Substitutions in a nanobody against an Rrf2 family transcriptional regulator

The starting design is a 112-residue nanobody modelled against an Rrf2 family transcriptional regulator from Ktedonobacterales. All structures and binding effects here are computed predictions, not experimental measurements.

Target: MDSHLLANTGWFRIAVQSLVLLAETDGLCKSATIAQELKAHATFLRRVMVSLVQAQIVEAREGRDGGYRLARPPESITLADVYRATRGVCQVEGSASRDISSNARVQQAFSEITCEIEHSFLALLERYTIASLMEKTPNPLNMN

Starting design: EVQLVESGGGLVQAGGSLRLSCVASGIDIGGFSVAWYRQPPGNERDWVATINAVGTFYADSVKGRFTVSRDNAKNTLYLQMNSLEPEDTATYYCWDFYAIIWGQGTLVTVSS

Co-folded model of the target and the binder:
Amino acid sequence: MDSHLLANTGWFRIAVQSLVLLAETDGLCKSATIAQELKAHATFLRRVMVSLVQAQIVEAREGRDGGYRLARPPESITLADVYRATRGVCQVEGSASRDISSNARVQQAFSEITCEIEHSFLALLERYTIASLMEKTPNPLNMN
Amino acid sequence: EVQLVESGGGLVQAGGSLRLSCVASGIDIGGFSVAWYRQPPGNERDWVATINAVGTFYADSVKGRFTVSRDNAKNTLYLQMNSLEPEDTATYYCWDFYAIIWGQGTLVTVSS
């Protein structure tokens, strides 16, 4: 099951799961607790959390009573925000070069197609939030 | 080059109104989350409002008084601030979740 595709999505998956956990937690949550709950390596989890802090999705507090919490309500955090925070986005090559080699033309066309696919993927992710995931997977302890 | 430039800040009396603008260049703000944050003097930067494809969202302290909007044709994010209070005094920043950048900030001072 482990592949480059799985490795590329691992940051996004762990980020989304971390944010759902934070949304269900009152107050700050320590990175060790998050790593334990998600069965993730602590070093990897910290790197994910750094990316989320840099993207203004998560707040970090330092000190012995420190930890993480959401920086804003889960209904305001789209999956596109999270994806962008955990991955670089493609850029369309600077020009439609008049490169005469057929290999260069194919490489440029393939790069353009894959970038279009990534932008379409982001556009779909814009419609879902951390809150919408929580609605689709209600916590049994919170059901009324 | 990607830039966000805030404007519209200034000195205003309590109860007054201001409209802030954030003009983006090098990036289209129409598709992804964009937000307003503020940093009161001597304090940390706090979230104020977000607009994205799902809707508009506000911190409890500004609900009903502030309205976030965007004009995709002008590539501009707005914050309409009504019923201003001295507690609203801060430097206001726009933030783009796609480009992962801040604007330079615009100062709002609300006097009693």
């Amino acid at each position: 099951m482990d592949s480059h595709l799985l490795a590329n999505t691992g940051w996004f998956r762990i980020a989304v799961q971390s944010l759902v956990l934070l949304a269900e937690t009152d107050g700050l949550c320590k990175s060790a607790t998050i790593a334990q709950e998600l069965k993730a390596h602590a070093t990897f989890l910290r790197r994910v959390m750094v990316s989320l802090v840099q993207a203004q999705i998560v707040e970090a507090r330092e000190g012995r009573d420190g930890g993480y919490r959401l920086a804003r309500p889960p209904e305001s955090i789209t999956l596109a925000d999270v994806y962008r925070a955990t991955r670089g986005v493609c850029q369309v090559e600077g020009s439609a070069s008049r490169d005469i080699s057929s290999n260069a033309r194919v490489q440029q066309a393939f790069s353009e197609i894959t970038c279009e696919i990534e932008h379409s993927f982001l556009a779909l992710l814009e419609r879902y939030t951390i809150a919408s995931l929580m609605e689709k997977t209600p916590n049994p302890l919170n059901m009324n | 080059e990607v830039q966000l430039v805030e404007s519209g800040g200034g000195l205003v009396q309590a109860g007054g109104s201001l409209r802030l603008s954030c003009v983006a260049s090098g990036i289209d703000i129409g598709g992804f989350s964009v937000a307003w944050y503020r940093q009161p003097p001597g304090n940390e930067r706090d979230w104020v409002a977000t607009i994205n494809a799902v809707g508009t969202f506000y911190a409890d302290s500004v609900k009903g008084r502030f309205t976030v909007s965007r004009d995709n044709a002008k590539n501009t994010l707005y914050l309409q601030m009504n019923s201003l209070e001295p507690e609203d005094t801060a430097t206001y920043y726009c933030w783009d979740f796609y480009a992962i950048i801040w604007g330079q900030g615009t100062l709002v001072t609300v006097s009693s």

Numbering is sequential along each chain, with no antibody scheme. In CDR1, Phe32 rests on target Ala80, Leu122 and Glu126, and Ser33 hydrogen-bonds to target Asp81. CDR2 places Asn52, Ala53, Val54 and Phe57 against target Glu75, Ser76, Glu126 and Thr129. CDR3 uses Trp95, Phe97, Tyr98 and Ile100 to cover target Ala55, Gln56, Arg72, Asp81 and Arg84. Framework residues Tyr37, Glu44, Trp47 and Trp102 also meet the target.

Grafting G31L/S33T/F57I onto the starting design greatly loosens its predicted grip. Binder Ser33 originally bonds to target Asp81, Phe57 lies on target Glu75 and Ser76, and Gly31 only grazes target Glu126. The variant cannot be placed reliably, so no single substitution can be blamed.

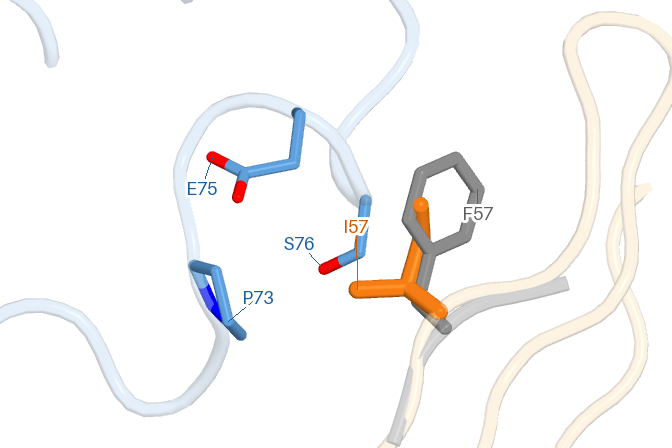
F57I beside target Pro73, Glu75 and Ser76, with the old side chain gray, the new one orange and target residues blue. Here and below, any dashes link polar atoms that lie close in one sampled model; a bond that most other predictions lack is treated as absent in the text.

Under F32L/W95Q, predicted affinity moves sharply downward. The binder gives up two aromatic rings, one on target Ala80, Leu122 and Glu126, the other on target Ala55 and Gln56. Lost nonpolar packing is a plausible cause, though no dependable pose confirms it.

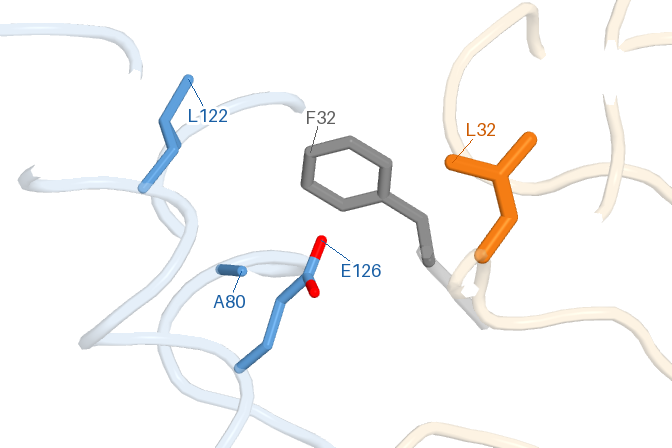
F32L with target Ala80, Leu122 and Glu126.

Modelled binding, given V54T/I100R, drops steeply, and the pose becomes uncertain. Threonine adds a hydroxyl where binder Val54 meets target Thr129. Arginine puts a positive charge where binder Ile100 touches target Ala55 and Arg84, and may repel the latter.

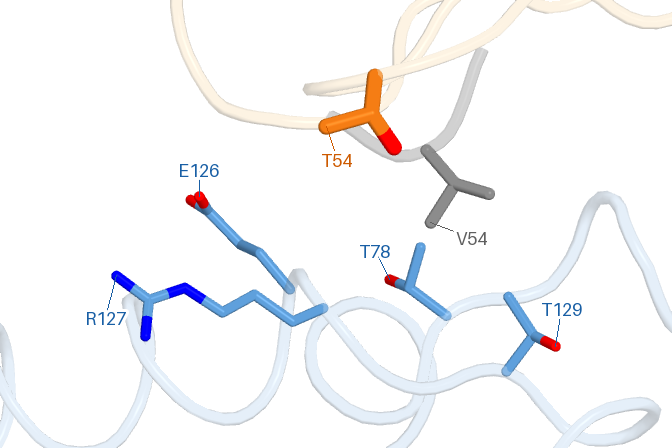
V54T laid onto the earlier pose, near target Thr78, Arg127 and Thr129.

Variant G31P/F32L/A53L is predicted to be strongly affinity-lowering. All three binder positions start beside target Glu126. A stiffer backbone, a lost ring and added bulk could each disturb that patch, but the new contacts are unresolved.

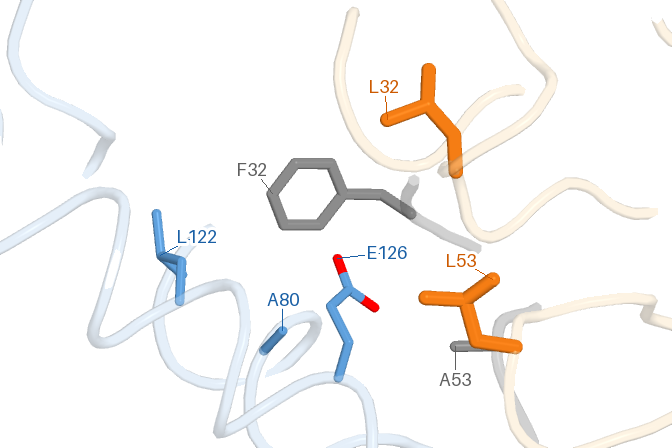
F32L and A53L with target Ala80, Leu122 and Glu126.

Grafting Y98S alone onto the starting design loosens its modelled grip severely, leaving no trustworthy pose. Binder Tyr98 packs against target Arg84 and bonds to it through a backbone hydrogen bond. Serine could keep that bond, so the ring seems to matter in this background.

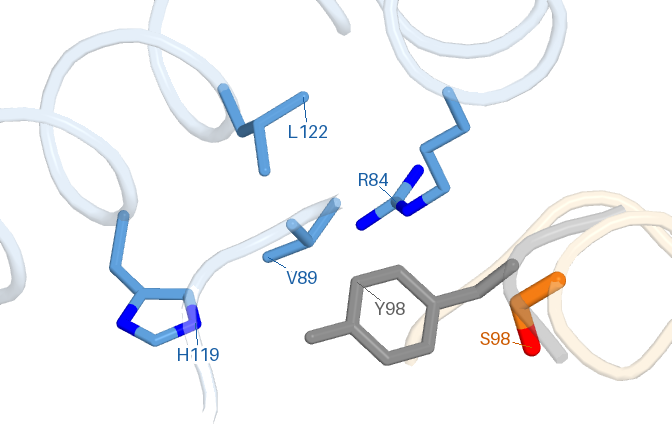
Y98S among target Arg84, Val89, His119 and Leu122.

Under F57Y/Y98F, computed affinity falls a long way. The binder gains a hydroxyl near target Glu75 and Ser76 and loses one from the ring on target Arg84. No reliable placement emerges, and the contacts do not explain so large an effect.

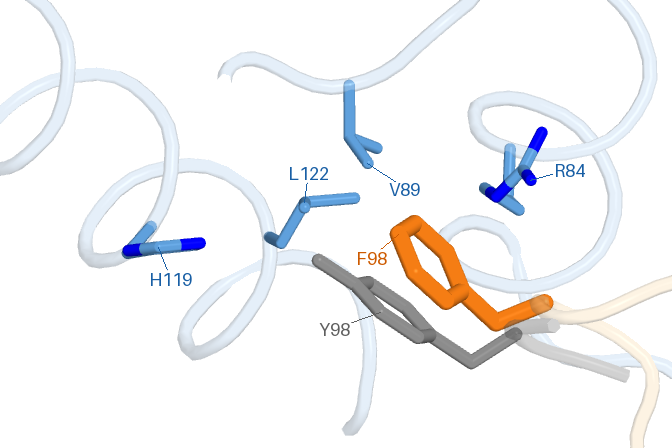
Y98F laid onto the earlier pose, near target Arg84, Val89 and His119.

Predicted binding, given F97M, rises. Binder Phe97 touches target Gln56, Arg72 and Asp81, whereas Met97 keeps Asp81 and reaches target Ala55, Arg84 and Ala85. The flexible, nonpolar chain probably fits beside these small helical alanines better than a rigid ring does. This variant becomes the working design.

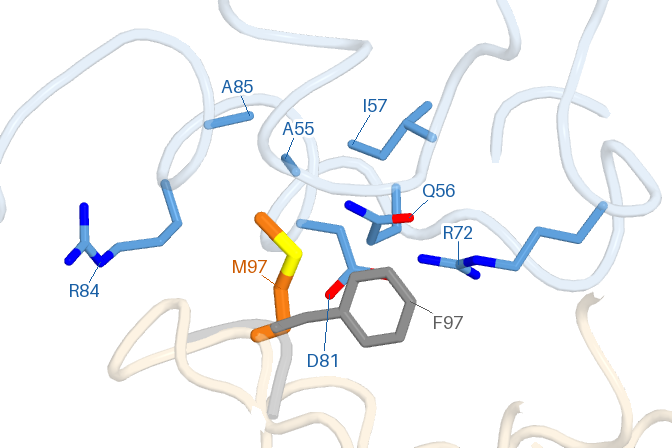
F97M with target Ala55, Gln56, Arg72, Asp81, Arg84 and Ala85.

Variant S33G/A99D/I100F is modelled as heavily affinity-lowering, with no settled pose. Glycine removes the binder hydroxyl that bonds to target Asp81, while aspartate and phenylalanine add charge and bulk near target Arg84. Their effects cannot be separated.

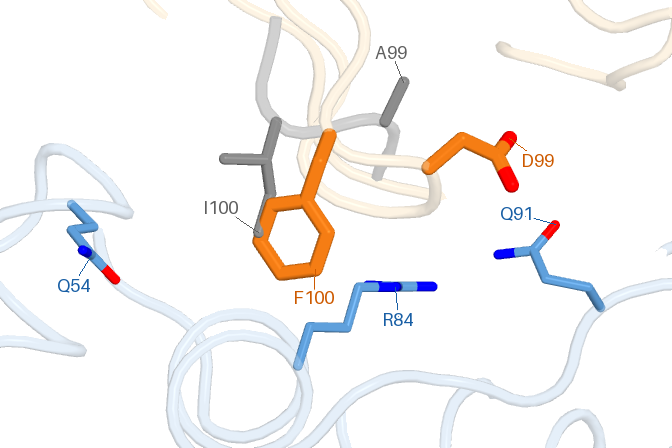
I100F and A99D near target Gln54, Arg84 and Gln91.

Grafting G31R/T50I onto the working design improves its predicted grip. Binder Arg31 forms a salt bridge with target Glu126, which glycine hardly reaches. Binder Ile50 packs against target Arg72, where threonine makes only glancing contact. Either gain could be responsible, and both substitutions are carried forward alongside F97M.

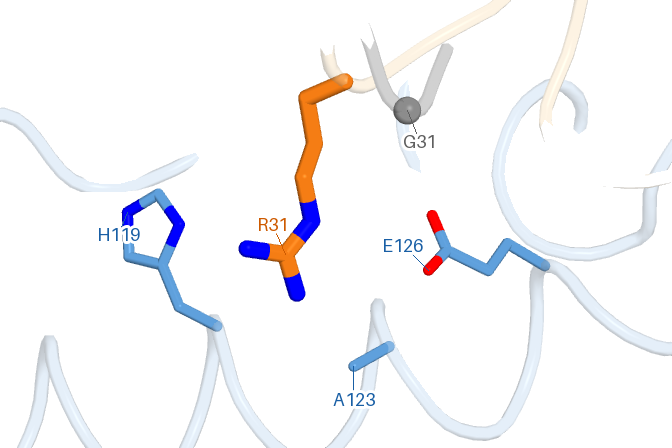
G31R with target His119, Ala123 and Glu126.

Under Y98N, predicted affinity scarcely moves. Binder Asn98 keeps the backbone hydrogen bond to target Arg84 but loses the tyrosine's packing, which in this background is on target Val89. Binder Phe32 gains contact with target Arg84, perhaps compensating. The ring now looks dispensable, though the working design retains it.

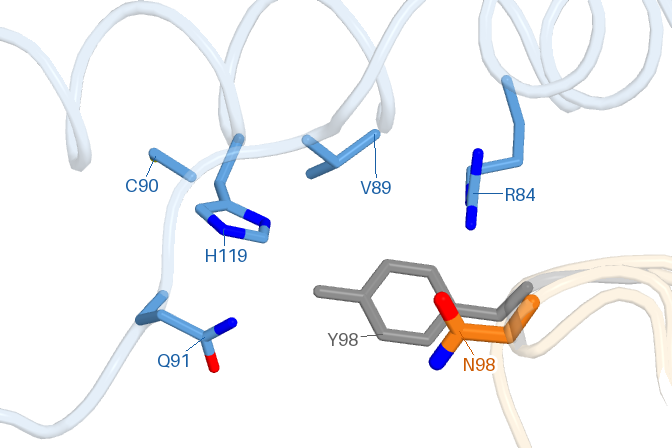
Y98N among target Arg84, Val89, Gln91 and His119.

Computed binding, given R31G/A53P/F57L, drops sharply, and the binder has no clear placement. Glycine cannot keep the salt bridge to target Glu126, proline constrains the neighbouring CDR2 backbone, and leucine replaces the ring on target Glu75 and Ser76. Any of these may contribute.

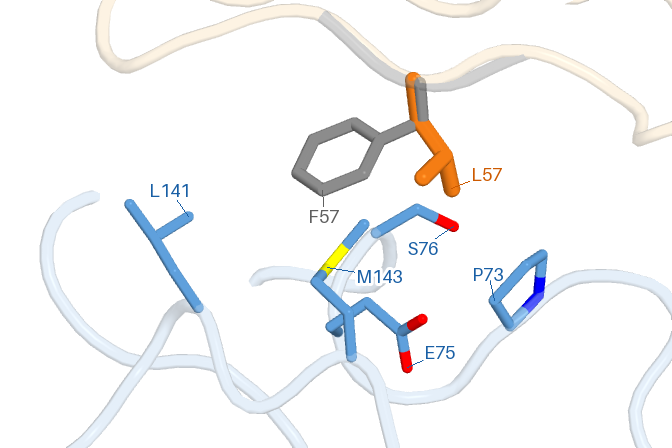
F57L laid onto the earlier pose, near target Pro73, Glu75 and Ser76.

Variant V54Y is predicted to lower affinity greatly. Binder Tyr54 keeps valine's contact with target Thr129 and adds target Arg127, so the contacts alone do not explain the loss. The large ring may be awkward to accommodate here.

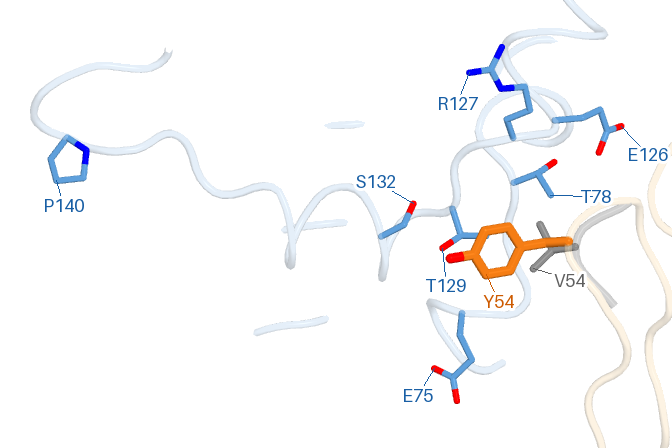
V54Y with target Thr78, Glu126, Arg127 and Thr129.

Grafting F57V/I100R onto the working design leaves its expected grip far looser and its pose undetermined. Valine offers target Glu75 and Ser76 less surface than phenylalanine. The new arginine again replaces an isoleucine touching target Arg84, so repulsion is possible but not isolated.

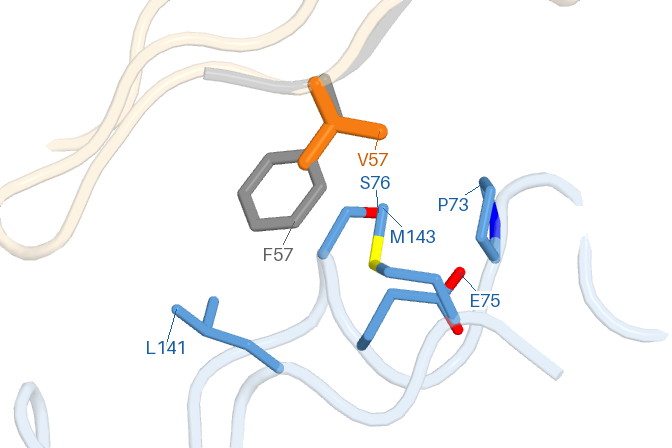
F57V laid onto the earlier pose, beside target Pro73, Glu75 and Ser76.

Under F57Y/Y98F/I100Q, modelled affinity moves downward. Binder Tyr57 adds a hydrogen bond to the backbone of target Glu75, Phe98 adds contact with target His119, and Gln100 stays on target Arg84. The earlier contacts at these positions survive, leaving the decline unexplained.

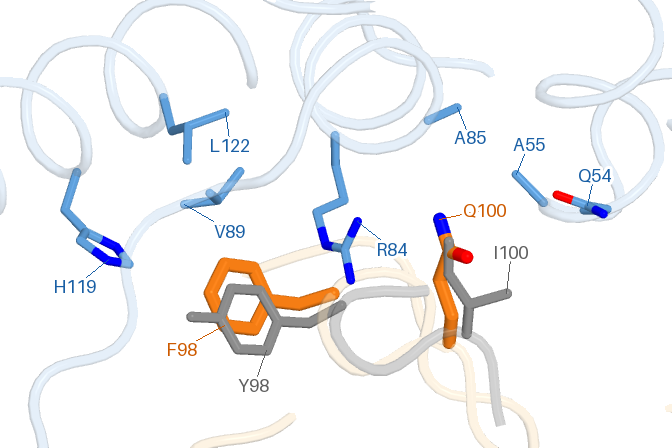
Y98F and I100Q with target Ala55, Arg84, Val89 and His119.

Predicted binding, given R31D/A53S, drops heavily. Binder Asp31 loses the salt bridge and only brushes target Glu126, plausibly because like charges repel. Binder Ser53 gains a hydrogen bond to that glutamate's backbone, while binder Tyr98 loses contact with target Val89. Charge reversal is a likely contributor, though it is not tested alone.

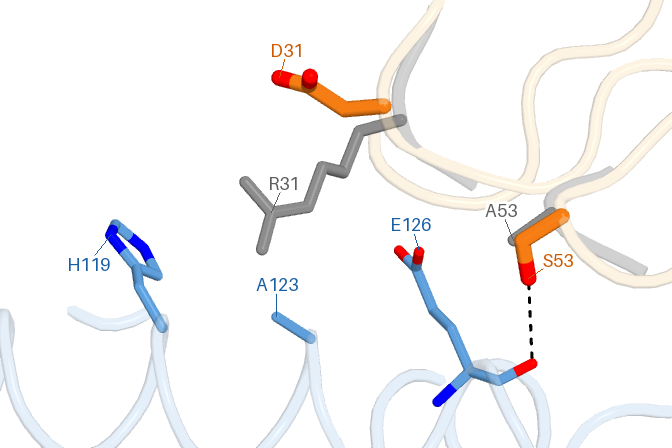
R31D and A53S near target His119, Ala123 and Glu126.

Variant I50L/I100Y is computed to be strongly affinity-lowering. Binder Leu50 still meets target Arg72, and Tyr100 extends from target Arg84 to Gln54 and Ala55. The wider contact gives no explanation for the loss, although either new shape might fit poorly.

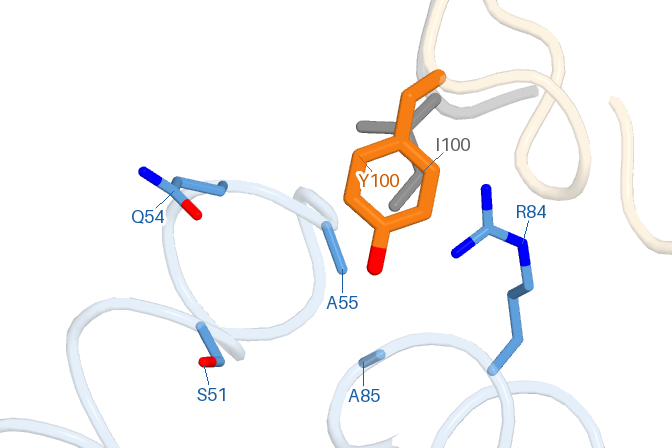
I100Y with target Gln54, Ala55, Arg84 and Ala85.

Grafting V54T/M97F onto the working design loosens its predicted grip. Binder Thr54 stays on target Thr129, but Phe97 trades target Ala55, Arg84 and Ala85 for Arg72. Elsewhere, binder Phe32 shifts from target Ala80 to Glu126, and Tyr98 picks up target Leu122. The result agrees with the earlier preference for methionine, though V54T may share the cost.

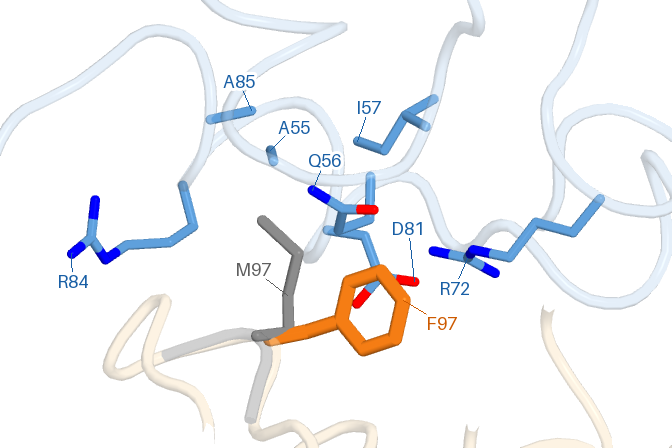
M97F among target Ala55, Arg72, Asp81, Arg84 and Ala85.

Under D28T/Y98S/I100Q, predicted affinity moves upward, and all three substitutions are kept. Binder Ser98 gives up target Val89 but preserves the backbone bond to target Arg84. Binder Gln100 stays on that arginine and adds target Ala55, while position 28 has no lasting contact before or after. Binder Arg31 also gains target Leu122, and Phe32 gains target Arg84. No substitution earns the credit alone. Y98S is very costly in the starting design, and may be tolerated here because binder Met97 and Phe32 now cover target Arg84.

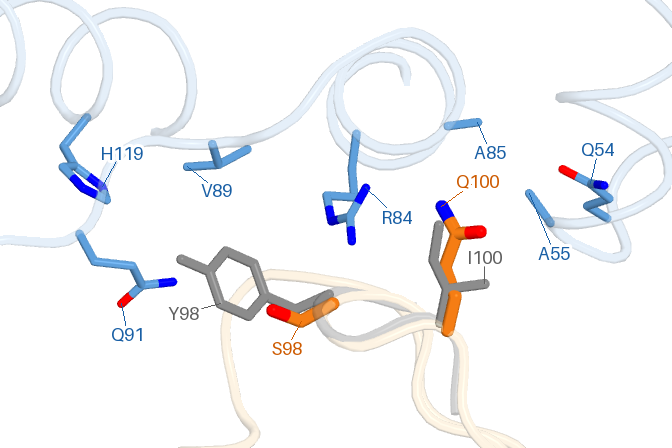
I100Q and Y98S with target Ala55, Arg84, Val89 and His119.

The best design overall carries D28T/G31R/T50I/F97M/Y98S/I100Q. It is predicted to bind far better than the starting design, and its interface is modelled with confidence.

Final design: EVQLVESGGGLVQAGGSLRLSCVASGITIGRFSVAWYRQPPGNERDWVAIINAVGTFYADSVKGRFTVSRDNAKNTLYLQMNSLEPEDTATYYCWDMSAQIWGQGTLVTVSS

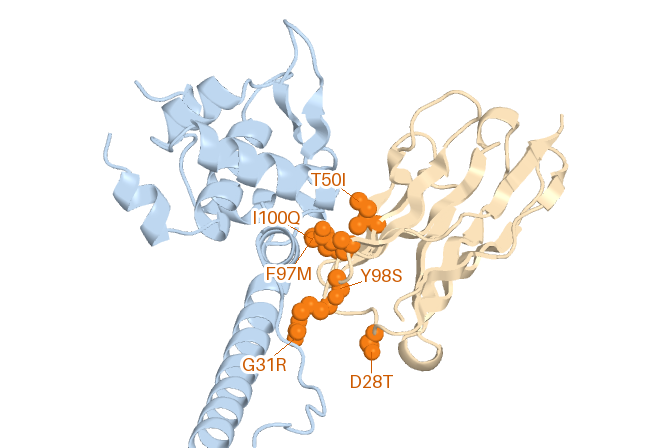
The whole final complex, with the target pale blue, the binder pale orange and side chains that differ from the start as orange spheres.

The predictions favor a binder that covers the target helix carrying Ala80, Asp81, Arg84 and Ala85. Flexible, nonpolar Met97 is the binder's best-supported choice there, being the only gain isolated by a single substitution. Beside it, binder Phe32 supplies an aromatic ring and Ser33 a hydroxyl for target Asp81. At binder position 98, the backbone bond to target Arg84 persists across several side chains, while the need for a ring depends on the background. Uncharged isoleucine or glutamine can serve at binder position 100.

Around this core, the predictions favor a positive charge at binder position 31 facing target Glu126, together with isoleucine at position 50 against target Arg72. The best design also keeps compact Ala53 and Val54, the Asn52 hydrogen bond to the backbone of target Ser76, and aromatic Phe57 and Trp95.

They disfavor tyrosine at binder position 54 and, on the weaker evidence of combined substitutions, an acid at 31, arginine or aromatics at 100, and replacement of the rings at 32, 57 and 95. Added contacts alone do not reliably improve predicted binding to this target.